# Designing a minibinder for a bacterial lipoate–protein ligase

Target, a bacterial lipoate–protein ligase or one domain of it: MHGEYKVPGGKLVVVDLEVKDGLLADVRLSGDFFLEPPEALDDINASLCGLPAESDETSIAAAVARALPSGAELFGFSPEAVAVTVRRALA

Starting binder: GKKYLIIIEANGRELELEVSESRDLERIIRDLLIEFIENLDALDKEEIDFIAERAARKLKNGALEFRMRKPDGVRMSVYRLQ

Modelled complex:
């Protein structure tokens, strides 16, 4: 399953994922944004795995935000942008 | 003064350079990143400005390293050597 979101004033966010037993699985976030440290990308992907497929944008964004390392820098996107992208992939 | 190792990776290429603090670290990083614009189409001016400023600021404030990436693109690492 695939979703894309061009953040207004920001960068392209892309997600590829599957739904297994009603839960998000095999999540891979990509796009034209960047982040520091690099491990924050793995933290985001892990935070999305196991969420219910019917999760709303607010709960998805909160899960992503909680998973980020303290002081992580996100350029061109946000936890909210990830949530929009995930819902688009599931639509 | 302090020395830094700067590594920039993109498109199967790597730039590696040691620099001393005797000069403006932000400007050094910016100039190195600009060198890749025409060959990589990997970073725009706003990205370059942000990366150079943030890397220099974190290292000046005591960080031992600054490491950033795009998911499938440019990676930059700056390590403090002493």
């Amino acid at each position: 399953m695939h979703g894309e979101y061009k953040v207004p004033g920001g960068k392209l966010v892309v997600v590829d994922l599957e739904v297994k037993d009603g839960l998000l699985a095999d999540v891979r976030l990509s796009g034209d944004f960047f982040l520091e440290p690099p491990e924050a990308l793995d933290d985001i992907n892990a935070s999305l795995c196991g969420l219910p497929a019917e999760s709303d944008e607010t709960s998805i964004a909160a899960a992503v935000a909680r998973a980020l390392p303290s002081g992580a820098e996100l350029f061109g996107f946000s936890p909210e942008a990830v949530a929009v992208t995930v819902r688009r992939a599931l639509a | 003064g302090k020395k830094y190792l700067i590594i920039i990776e993109a498109n199967g290429r790597e730039l590696e350079l040691e620099v001393s603090e005797s000069r403006d670290l932000e400007r050094i990083i910016r100039d190195l990143l600009i060198e890749f614009i025409e060959n990589l189409d990997a970073l725009d001016k706003e990205e370059i400005d942000f990366i150079a400023e943030r890397a220099a600021r974190k290292l000046k404030n005591g960080a031992l390293e600054f490491r950033m990436r795009k998911p499938d693109g440019v990676r930059m690492s700056v390590y403090r050597l002493q």

Every structure and outcome here is a computer prediction, not a laboratory measurement.

## Mutant 1

R67K changes a residue on binder strand 3 that rests against target P38 and forms a salt bridge with target E39. The binder with R67K is predicted to underperform the starting design, which remains the current lead. Lysine keeps the P38 contact but loses the bridge, and binder K58 lets go of target E73. Positive charge alone seems insufficient, perhaps because arginine reaches farther and offers more hydrogen bonds.

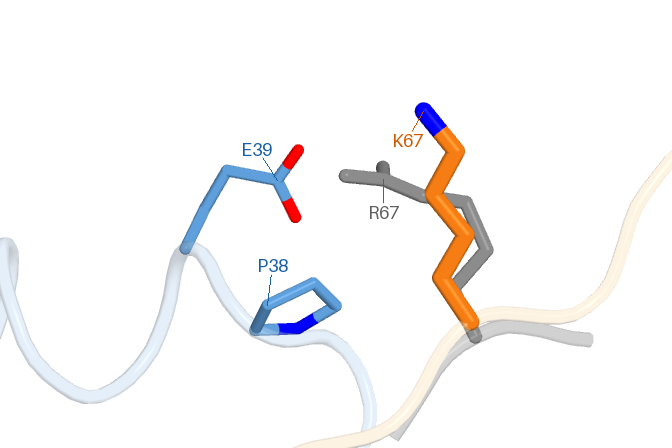
R67K near target P38 and E39, with the old side chain gray, the new one orange and target residues blue. The close-ups each come from a single predicted structure, whose polar contacts are dashed; only those that persist from model to model count as bonds in the text.

## Mutant 2

F50Y and R54I alter binder helix 2, where F50 touches target F34 and F75 and R54 pairs with target E73; R67D replaces the partner of target E39. Introducing them sharply lowers predicted affinity, and no reliable complex emerges. Removing two salt bridges and placing an acid near E39 probably hurts, though the effects cannot be separated.

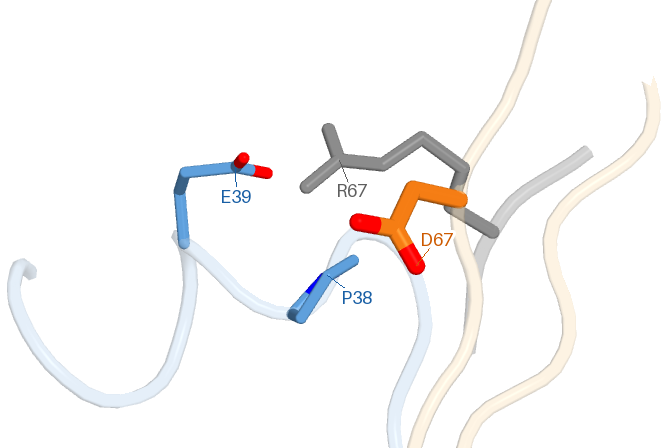
R67D beside target P38 and E39.

## Mutant 3

R67K returns with F66H and P71Q. Binder F66 lies against target E36, and P71, in the loop after strand 3, against target S30, F33 and L41. In terms of predicted binding, this mutant is far inferior to the current lead. Its placement is uncertain. Making two nonpolar residues polar may compound the cost of R67K.

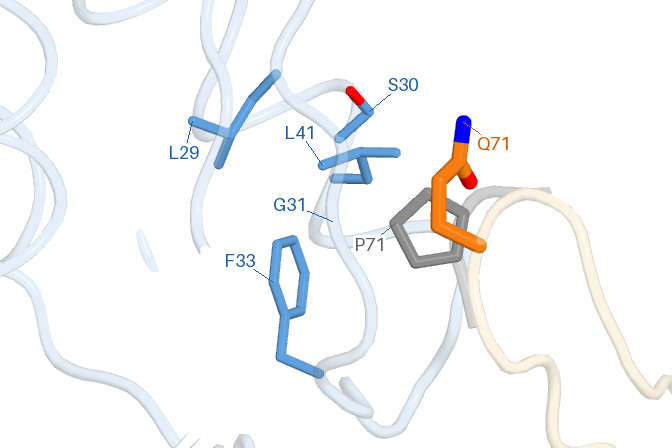
P71Q among target L29, S30, G31, F33 and L41.

## Mutant 4

R67H alone replaces the arginine contacting target P38 and E39. The binder with R67H is expected to underperform the current lead by a wide margin, with no dependable binding geometry. Histidine is short and mostly neutral, so it probably cannot sustain the salt bridge.

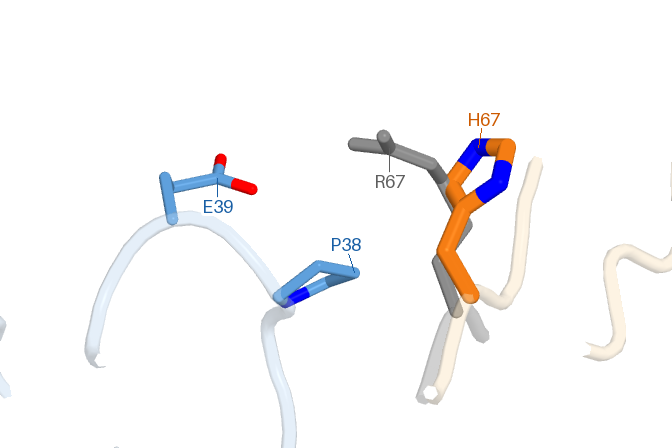
R67H next to target P38 and E39.

## Mutant 5

R69A shortens a strand 3 residue that touches target P38 and forms a backbone hydrogen bond with target L35. Introducing R69A raises predicted affinity, making this the current lead. Alanine keeps both interactions, while binder E46 loses touch with target F75. The long side chain appears dispensable, but the contacts do not explain the gain.

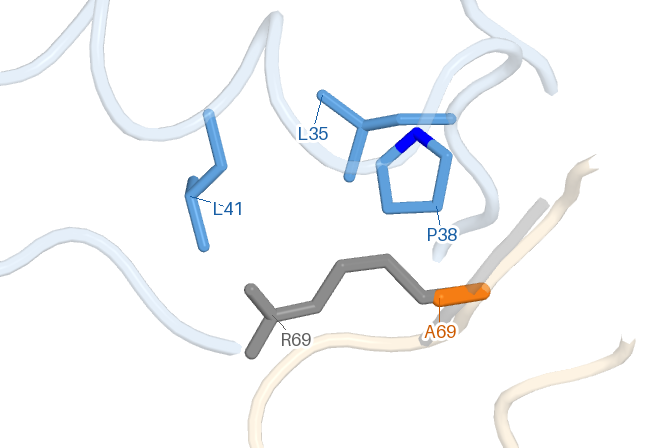
R69A with target L35, P38 and L41.

## Mutant 6

P71V replaces the loop proline, which now touches target S30, F33, L35 and L41. For target binding, the prediction rates it inferior to the current lead, so proline stays. Valine retains these contacts except L35, suggesting a looser fit in this setting.

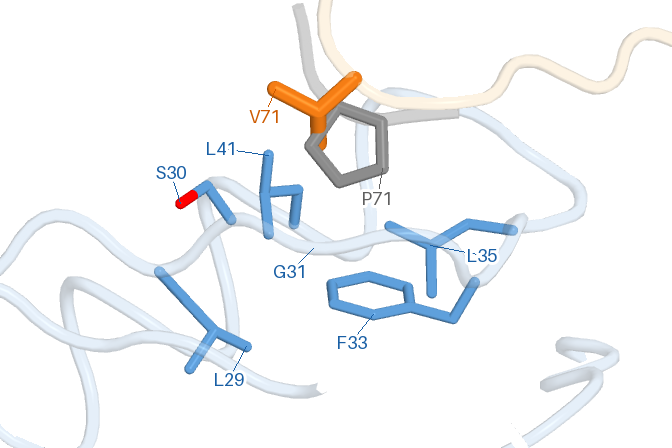
P71V amid target S30, F33, L35 and L41.

## Mutant 7

P71V is now combined with L43Q and F50L on helix 2, where L43 touches target F34 and F50 now touches only target F75. This binder is predicted to outbind the current lead and replaces it, carrying all three changes plus R69A.

Q43 lies along target G9, G10 and K11 and hydrogen-bonds to the G9 backbone. L50 still meets F75. V71 gives up some packing but forms a backbone hydrogen bond with target F33, which proline, lacking an amide hydrogen, cannot donate. Elsewhere, binder I37 reaches target F34, D41 replaces E47 in pairing with target K11, and E47 bonds to the target G76 backbone, while binder K70 loses a salt bridge with target D32. The added hydrogen bonds may explain the gain, but no single change can be credited, especially as P71V alone was unfavorable.

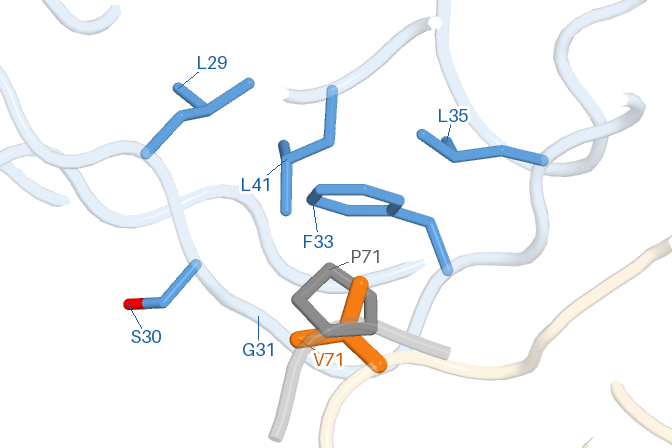
P71V alongside target S30, G31, F33, L35 and L41.

## Mutant 8

I51M changes a helix 2 residue packed against target F34 and F75. Introducing I51M lowers modelled affinity, and it is dropped. Methionine reaches both rings, but binder V71 loses its backbone bond to target F33. The more flexible side chain may seat the binder less precisely.

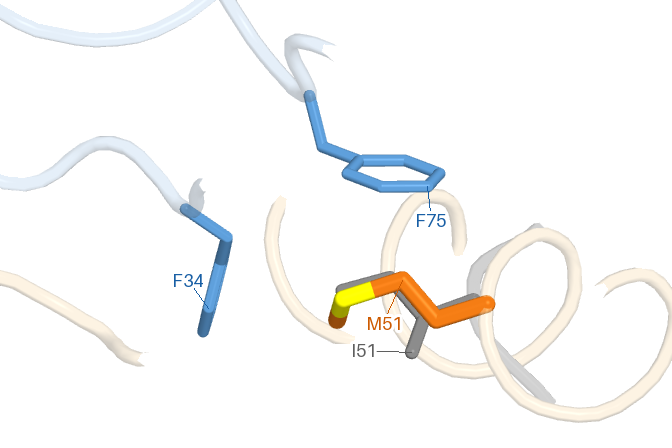
I51M against target F34 and F75.

## Mutant 9

A69R restores arginine where alanine contacts target L35 and P38. In terms of predicted binding, it is on par with the current lead, which keeps alanine. Both contacts persist, so alanine's earlier advantage seems to depend on the surrounding sequence.

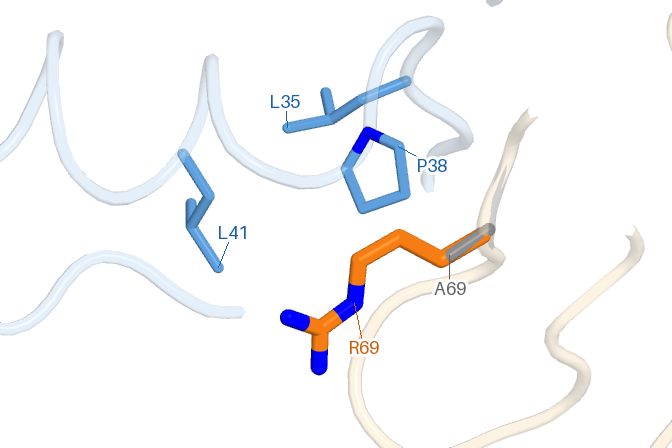
A69R near target L35, P38 and L41.

## Mutant 10

E47Q, F66I and A69V come together. Binder E47 touches target F34, F75 and G76, F66 touches target E36, and A69 meets target L35 and P38. This binder is predicted to underperform the current lead. All three positions keep their contacts, yet binder Q43 loses its bond to target G9 and its contact with K11. A small displacement may be responsible, though its source is unclear.

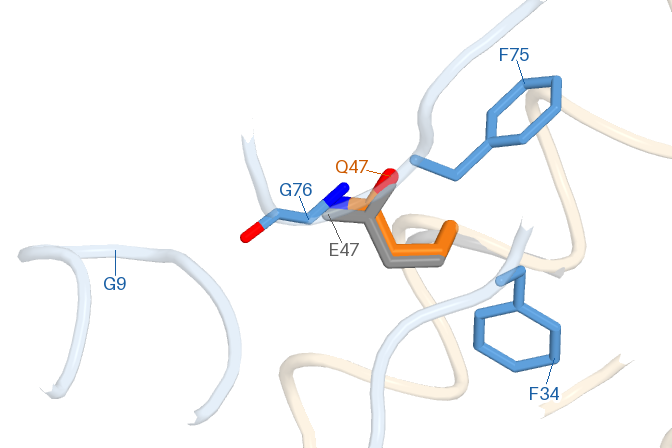
E47Q with target G9, F34, F75 and G76.

## Mutant 11

I51V trims one carbon from the residue touching target F34 and F75. Introducing it lowers computed affinity, so isoleucine stays. Valine reaches only F75. Taken with I51M, this suggests that both length and shape matter here.

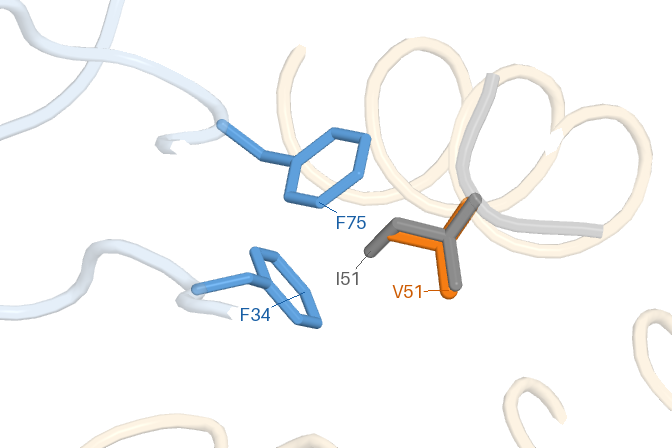
I51V beside target F34 and F75.

## Mutant 12

K58N, F66R and V71N alter helix 2, strand 3 and the following loop. Binder K58 forms salt bridges with target E36 and E73, F66 rests on target E36, and V71 bonds to target F33. Predicted binding is far inferior to that of the current lead. Neither N58 nor R66 holds a lasting contact, while N71 keeps the F33 bond and adds one to target G31. Losing the hold on the acidic patch plausibly outweighs that addition.

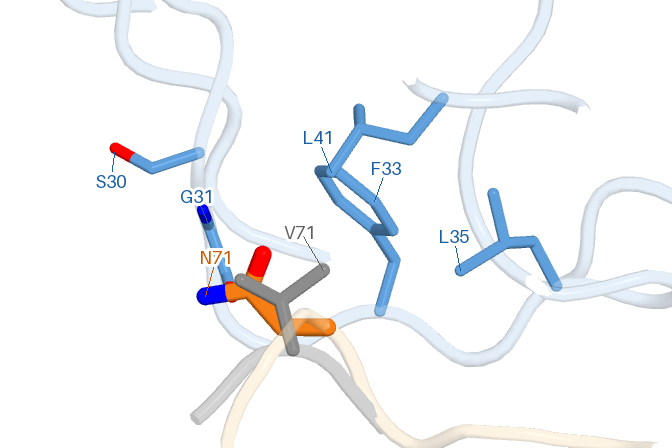
V71N among target S30, G31, F33, L35 and L41.

## Mutant 13

Q43M, R67G and A69Y replace the binder residues meeting target G9–K11, P38 and E39, and L35 and P38, respectively. This binder is expected to fall far short of the current lead, and it has no trustworthy placement. Methionine lacks glutamine's hydrogen-bonding amide, glycine cannot form a salt bridge, and tyrosine may crowd the interface; any could contribute.

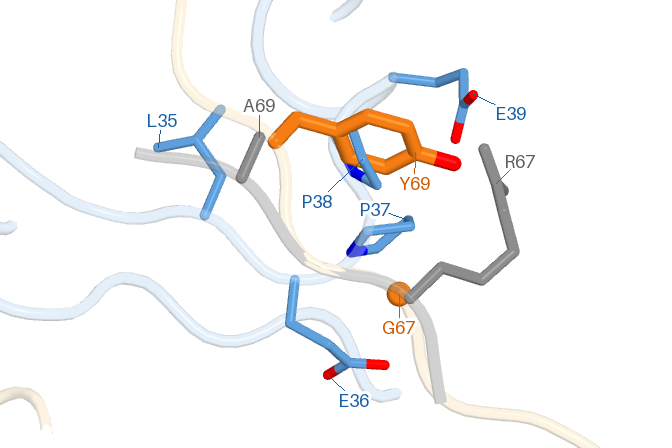
A69Y and R67G laid onto the earlier design's pose, near target L35, E36, P37, P38 and E39.

## Mutant 14

D44L and R67Q replace the binder's salt-bridge partners for target K11 and E39, while D72E lengthens a loop residue without stable target contact. Introducing them greatly lowers predicted affinity. L44 meets target F34, Q67 keeps only target P38, and E72 grazes target S30. Binder D41 also releases K11. New salt bridges from binder E47 and R54 apparently do not compensate.

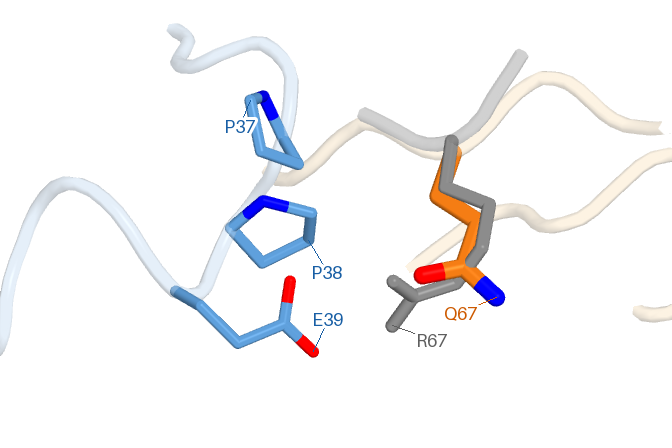
R67Q by target P37, P38 and E39.

## Mutant 15

Q43E, E47R and R67L alter the charge of binder residues contacting target G9–K11, the F34/F75 patch and E39, respectively. In terms of modelled binding, the result is far inferior to the current lead. The binder docks differently: E43 has no persistent partner, R47 bonds to target S70, and L67 meets target F75. The new charge pattern probably suits the original site poorly.

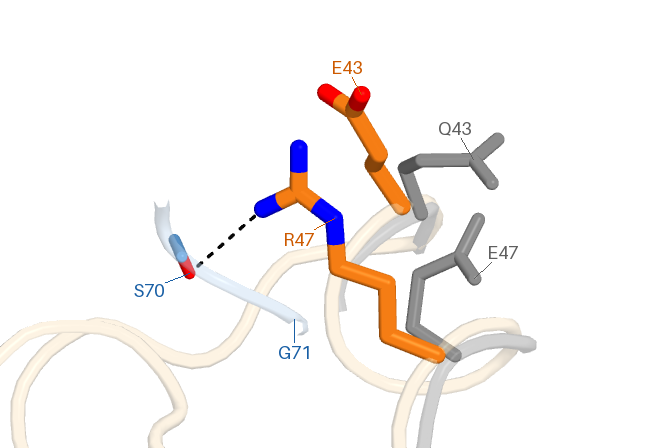
E47R and Q43E near target S70 and G71, with the old binder laid onto the new pose.

## Mutant 16

D44S, A69D and V71L change the binder's partner for target K11 and the residues bonded to the backbone of target L35 and F33. This binder is predicted to underperform the current lead severely, with no convincing complex. Serine forfeits a salt bridge, and aspartate brings charge near nonpolar L35 and P38, but neither effect is isolated.

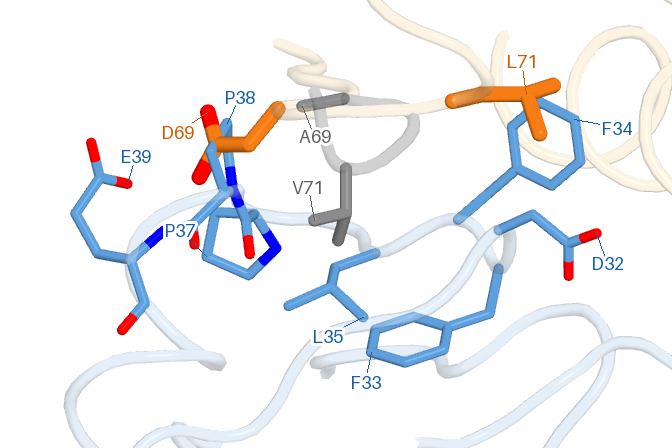
A69D and V71L laid onto the earlier design's pose, near target F33, F34, L35 and P38.

## What the predictions favor

The best design is mutant 7, carrying L43Q, F50L, R69A and P71V, and it is predicted to bind far better than the start.

Final binder: GKKYLIIIEANGRELELEVSESRDLERIIRDLLIEFIENLDAQDKEEIDLIAERAARKLKNGALEFRMAKVDGVRMSVYRLQ

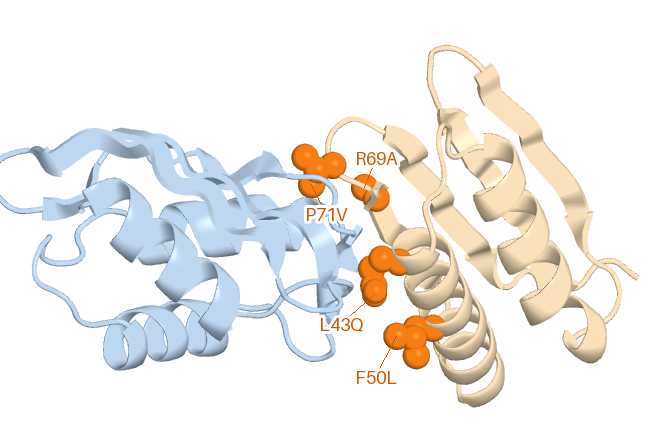
The final complex, with the target pale blue, the binder pale orange and side chains that differ from the start as orange spheres.

The predictions favor nonpolar packing on target F34 and F75, supplied by binder I37, L50, I51 and M68. At position 51, isoleucine is preferred to valine or methionine.

Around this patch, they favor complementary charges: binder R67 for target E39, R54 and K58 for target E73 and E36, and D41 and D44 for target K11. Every mutant replacing R67 fares worse, even with lysine.

Backbone hydrogen bonds complete the modelled interface, linking binder Q43, E47, A69, K70 and V71 to target G9, G76, L35, D32 and F33, respectively. Position 69 accepts alanine or arginine, while valine at 71 is favored only together with L43Q and F50L. The predictions argue against removing salt bridges, reversing interface charges, or assuming that a change behaves alike in every sequence.